# Side-chain choices in a nanobody against an Htaa domain

The target is an Htaa domain-containing protein from an unclassified Microbacterium, and the binder is a 119-residue nanobody. All structures and binding effects here are model predictions, not experimental findings.

Target sequence: MTRGLTWGLKRSFRDYVAGIDDGRETADGGARIDGAGFFFPLAHEGEVVRFSGRVALSAYSGLLELRIEDPWVEREGEGWVLTILDPTSRSQPRARLPLCVLTETDSADDGDDGRGFRTLETRLAPSGARLFDGVYVPGSLLDPVRFVGVQPPSEIAAATRG

Starting nanobody: EVQLVESGGGVVQPGGSLRLSCAASGSTLGMIAMAWYRQAPGKQRELVALINAAGRTKSADSVKGRFTISRVNAKDTVYLQMNSLRPEDTALYYCYMPKATEDDILHYWGQGTLVTVSS

Numbering runs sequentially along each chain rather than following an antibody scheme.

The starting design uses all three binding loops. In CDR1, Ile32 rests against target Tyr16 and Val135. CDR2 covers target Tyr60, Ser61 and Leu63, and its Arg56 forms a salt bridge with target Asp133. CDR3 lies along the target helix bearing Ser12, Phe13 and Tyr16, and also reaches target Lys10 and Tyr136.

Each trial edits the best design so far, called the reference, and is compared with it. Edited residues always belong to the binder.

## Trial 1: Position 105

The edit puts leucine in place of Ile105, a CDR3 residue lying against target Ser12, Phe13 and Tyr16. The calculation strongly disfavors it, and the starting design remains the reference.

No reliable binding pose emerges, so new contacts cannot be described. Leucine has isoleucine's size but branches farther from the backbone, which suggests that shape matters here.

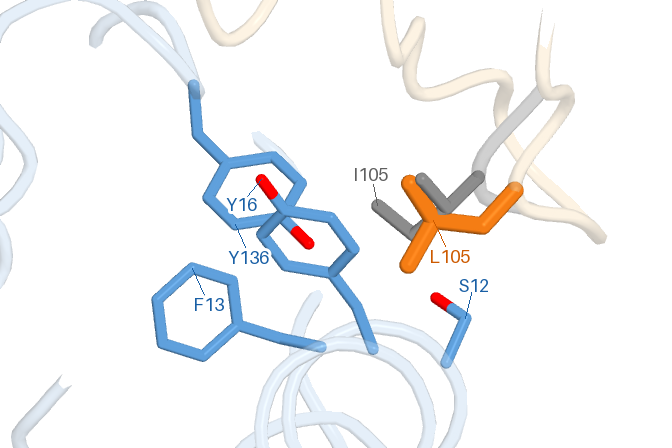
Leucine in place of Ile105 near target Ser12, Phe13, Tyr16 and Tyr136, with the old side chain gray, the new one orange and target residues blue. Each close-up shows one of several predicted models, with close polar atoms joined by dashes; the description keeps to bonds found in a majority of the models.

## Trial 2: Positions 30 and 56

Phenylalanine goes in place of Gly30, which grazes target Gly134 and Val135, and aspartate in place of Arg56, which pairs with target Asp133 and hydrogen-bonds to the backbone of target Leu63. The pair is predicted to bind much worse and is dropped.

Phe30 finds no steady partner, Asp56 only brushes Leu63, and binder Ile32 leaves target Tyr16. Bringing a negative charge near Asp133 is a plausible cause, though neither edit is isolated.

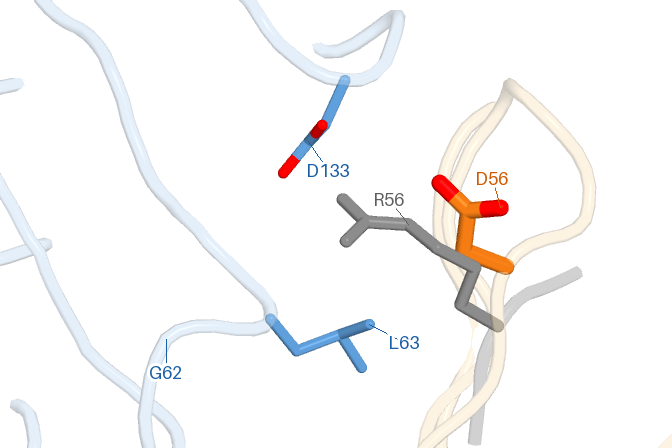
Aspartate in place of Arg56, with target Gly62, Leu63 and Asp133.

## Trial 3: Position 30

Here aspartate stands in place of Gly30, at the edge of CDR1 beside target Gly134 and Val135. This design is disfavored by the calculation and set aside.

Asp30 makes no lasting contact. The contacts explain little, but the loop may need glycine's backbone freedom.

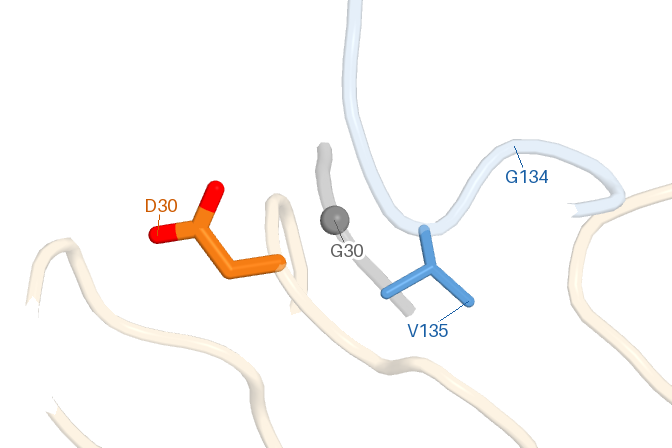
Aspartate in place of Gly30, with target Gly134 and Val135.

## Trial 4: Positions 32 and 96

This trial puts leucine in place of Ile32, which touches target Tyr16 and Val135, and serine in place of Tyr96, a CDR3 residue grazing Tyr16. Predicted binding is far worse, so the reference stays.

Leu32 only skims target Asp133 and Gly134, Ser96 has no stable contact, and binder Arg56 loses its hydrogen bond to target Leu63. Either edit could have unsettled the hydrophobic center of the interface.

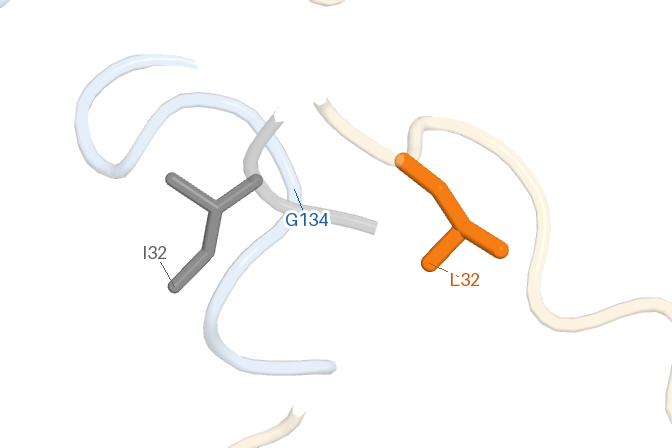
Leucine in place of Ile32 near target Gly134, with the old binder laid onto the new pose.

## Trial 5: Position 96

The edit is proline in place of Tyr96, whose contact with target Tyr16 is marginal. It is heavily disfavored by the calculation and discarded.

The model cannot place this binder with confidence. Proline removes a backbone hydrogen-bond donor and restricts the chain, so it may distort the base of CDR3.

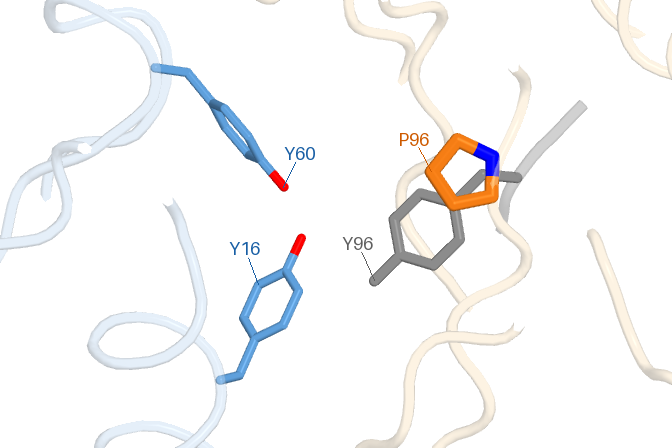
Proline in place of Tyr96, with target Tyr16 and Tyr60.

## Trial 6: Positions 28 and 98

Isoleucine goes in place of Thr28, a CDR1 residue with no steady target contact, and alanine in place of Pro98, which sits against target Tyr16 in the middle of the interface. The design is predicted to bind better and becomes the reference, carrying both edits forward.

Ile28 stays clear of the target, while Ala98 keeps the Tyr16 contact. Binder Arg45 gains a salt bridge to target Asp21, and binder Asn52 and Tyr96 gain hydrogen bonds to target Asp133 and Tyr60, respectively. CDR3 gives up contacts with target Lys10, Ser12 and Tyr136. Removing proline may let the loop resettle, but the credit cannot be divided between the edits.

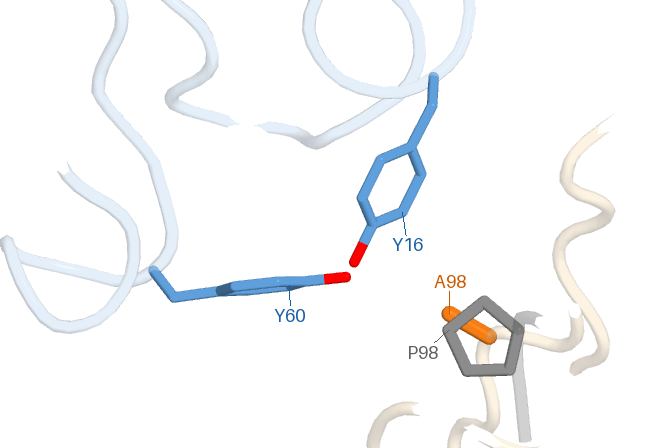
Alanine in place of Pro98, with target Tyr16 and Tyr60.

## Trial 7: Position 50

Arginine is tried in place of Leu50, the CDR2 residue nestled against target Tyr60 and Leu63. Predicted binding is about the same, and leucine stays.

Arg50 keeps both contacts and forms a salt bridge with target Asp133, but binder Arg56 loses its own. The bridge seems to change hands with no net benefit.

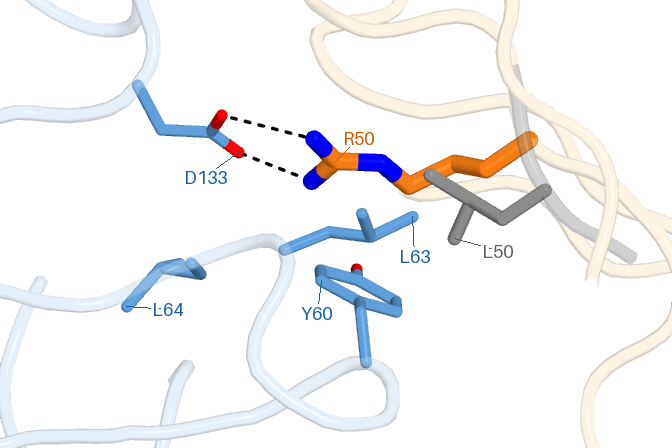
Arginine in place of Leu50, with target Tyr60, Leu63, Leu64 and Asp133.

## Trial 8: Positions 32 and 98

The edits are leucine in place of Ile32, which meets target Tyr16 and Val135, and valine in place of Ala98, which also meets Tyr16. The calculation strongly disfavors the combination, and neither edit is kept.

Both new residues retain those partners. Elsewhere, the Arg45 salt bridge and Tyr96's hold on target Tyr60 disappear, while some CDR3 contacts return. Crowding around Tyr16 is possible. Leu32 has now appeared in two much poorer designs, though never alone.

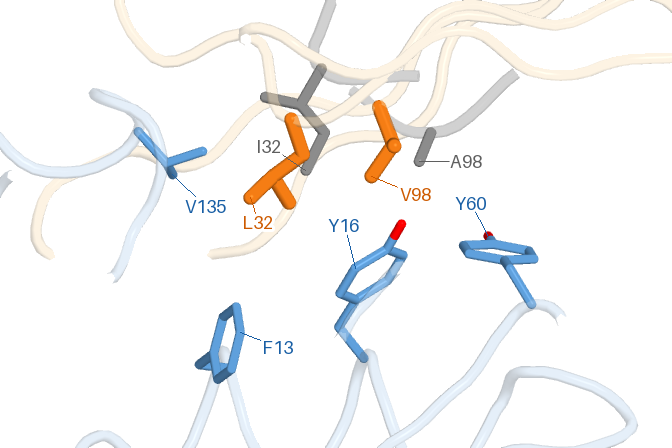
Leucine in place of Ile32 and valine in place of Ala98, with target Phe13, Tyr16, Tyr60 and Val135.

## Trial 9: Position 50

Phenylalanine goes in place of Leu50, against target Tyr60 and Leu63. The calculation shows no clear preference, leaving the reference unchanged.

Phe50 touches the same residues. Leucine, arginine and phenylalanine all offer a sizable nonpolar stretch, which may be all this spot requires.

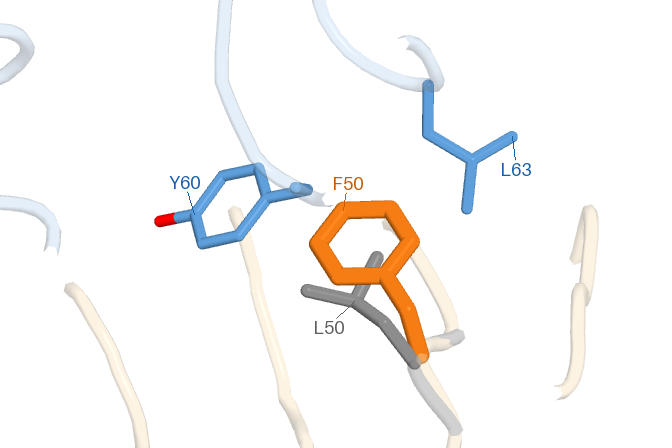
Phenylalanine in place of Leu50, with target Tyr60 and Leu63.

## Trial 10: Positions 33 and 96

Methionine goes in place of Ala33, a CDR1 residue just reaching target Tyr60, and phenylalanine in place of Tyr96, which leans on Tyr60 and hydrogen-bonds to it. Together they are predicted to bind worse and are not retained.

Met33 reaches Tyr60 and target Leu63, but Phe96, lacking the hydroxyl, loses the hydrogen bond and most of its contact. That loss or methionine's bulk could be responsible.

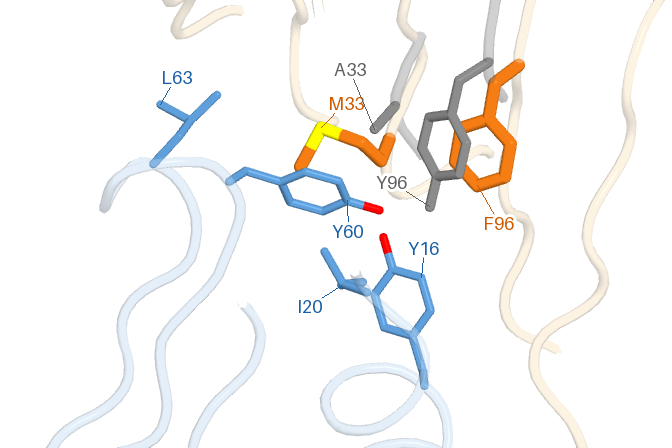
Methionine in place of Ala33 and phenylalanine in place of Tyr96, with target Tyr16, Ile20, Tyr60 and Leu63.

## Trial 11: Position 56

The edit is histidine in place of Arg56, which lies along target Leu63 and pairs with target Asp133. The calculation disfavors it, so arginine remains.

His56 makes no steady contact, and binder Asn52 loses its hydrogen bond to Asp133. Histidine is shorter and mostly neutral, so this site probably needs arginine's reach and charge, consistent with trial 2.

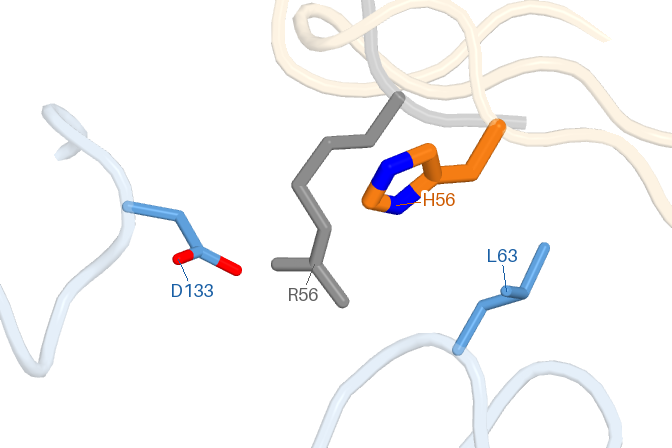
Histidine in place of Arg56, with target Leu63 and Asp133.

## Trial 12: Position 105

Threonine is tried in place of Ile105, which now contacts target Phe13 and Tyr16. The design is predicted to bind far worse, and the reference holds.

Thr105 hydrogen-bonds to the backbone of target Ser12 and touches target Asp15 and Tyr16, while binder Tyr96 loses its hydrogen bond to target Tyr60. A hydroxyl seems a poor substitute for nonpolar surface beside this aromatic patch.

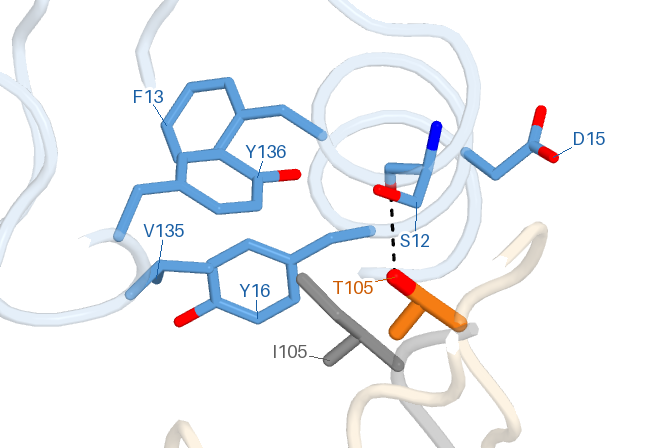
Threonine in place of Ile105, with target Ser12, Phe13, Asp15, Tyr16, Val135 and Tyr136.

## Trial 13: Position 105

Valine is tried in place of Ile105, beside target Phe13 and Tyr16. This edit is favored by the calculation and enters the reference.

Val105 rests on target Ser12 and Tyr16. Binder Ile32 now reaches Phe13, Ala100 regains target Tyr136, and Asn52 switches its hydrogen bond from target Asp133 to the backbone of Leu63. The Arg45 salt bridge and Tyr96 hydrogen bond vanish, so neither appears essential. Valine branches at the beta carbon, unlike leucine, and is nonpolar, unlike threonine. Being smaller than isoleucine, it may let the surfaces sit closer.

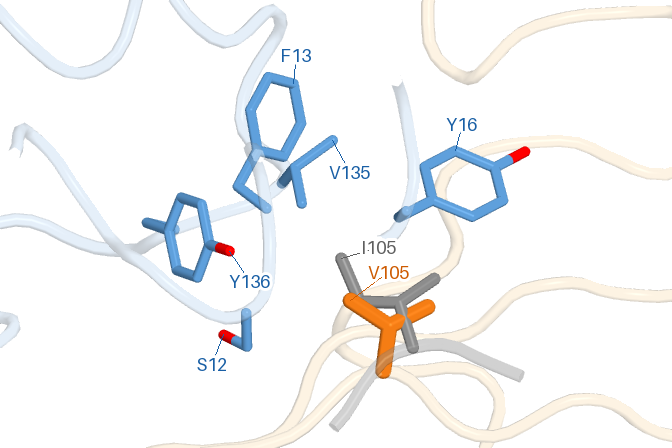
Valine in place of Ile105, with target Ser12, Phe13, Tyr16, Val135 and Tyr136.

## Trial 14: Position 33

The edit puts valine in place of Ala33, which now only brushes target Tyr16. Predicted binding improves, making this the new reference.

Val33 fits against target Tyr60 and Leu64, while binder Ile32 also reaches Leu64 and Asn52 settles against target Leu63. Valine probably fills a small hydrophobic gap without the length of methionine.

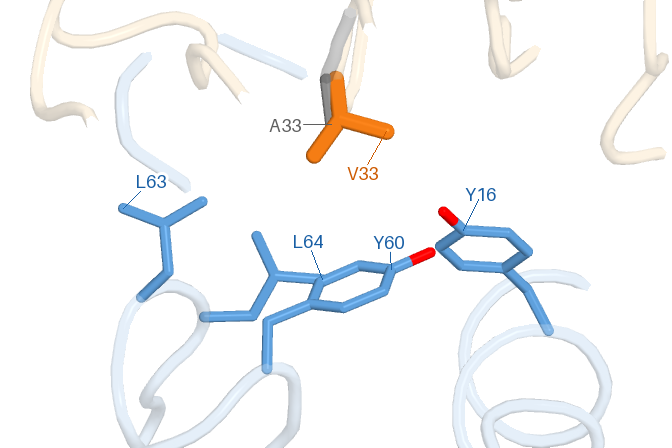
Valine in place of Ala33, with target Tyr16, Tyr60, Leu63 and Leu64.

## Trial 15: Position 102

Tyrosine goes in place of Glu102, a CDR3 residue whose backbone again hydrogen-bonds to target Lys10. The prediction is essentially unchanged, and glutamate stays.

Tyr102 keeps that bond and adds contact with target Leu141. Because the bond uses the binder's backbone, the side chain may matter little.

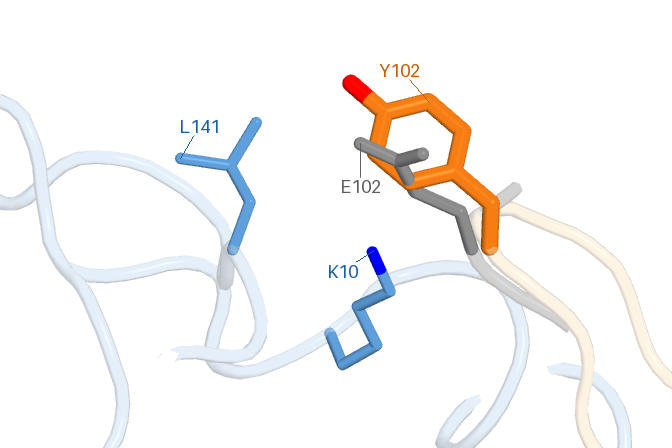
Tyrosine in place of Glu102, with target Lys10 and Leu141.

## The best design and what this target wants

The best design comes from trial 14 and carries Ile28, Val33, Ala98 and Val105. It is predicted to bind far better than the start, with a confidently modelled interface.

Final nanobody: EVQLVESGGGVVQPGGSLRLSCAASGSILGMIVMAWYRQAPGKQRELVALINAAGRTKSADSVKGRFTISRVNAKDTVYLQMNSLRPEDTALYYCYMAKATEDDVLHYWGQGTLVTVSS

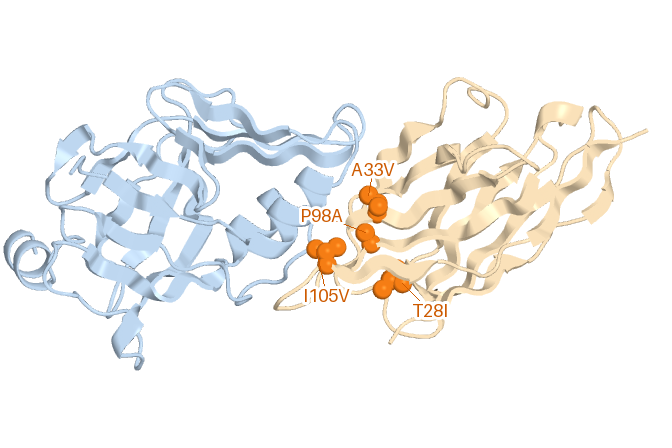
The final complex, with the target pale blue, the binder pale orange and side chains that differ from the start as orange spheres.

The predictions favor compact nonpolar side chains against the target's hydrophobic patch of Phe13, Tyr16, Tyr60, Leu64 and Val135. Binder Ile32, Val33 and Val105 carry this center, with Ala98 and His107 flanking Tyr16. Ala98 is favored only in combination with Ile28. In CDR2, the predictions favor Arg56 opposite target Asp133, with Asn52 bonding to the backbone of target Leu63. Position 50 accepts leucine, phenylalanine or arginine, and position 102 accepts glutamate or tyrosine.

The calculations argue against leucine or threonine at 105, proline at 96, aspartate at 30 and histidine at 56. Phe30, Leu32, Met33, Asp56, Ser96, Phe96 and Val98 are suspect, though tested only in pairs. Overall, the predictions favor a close fit at the center over added contacts at the rim.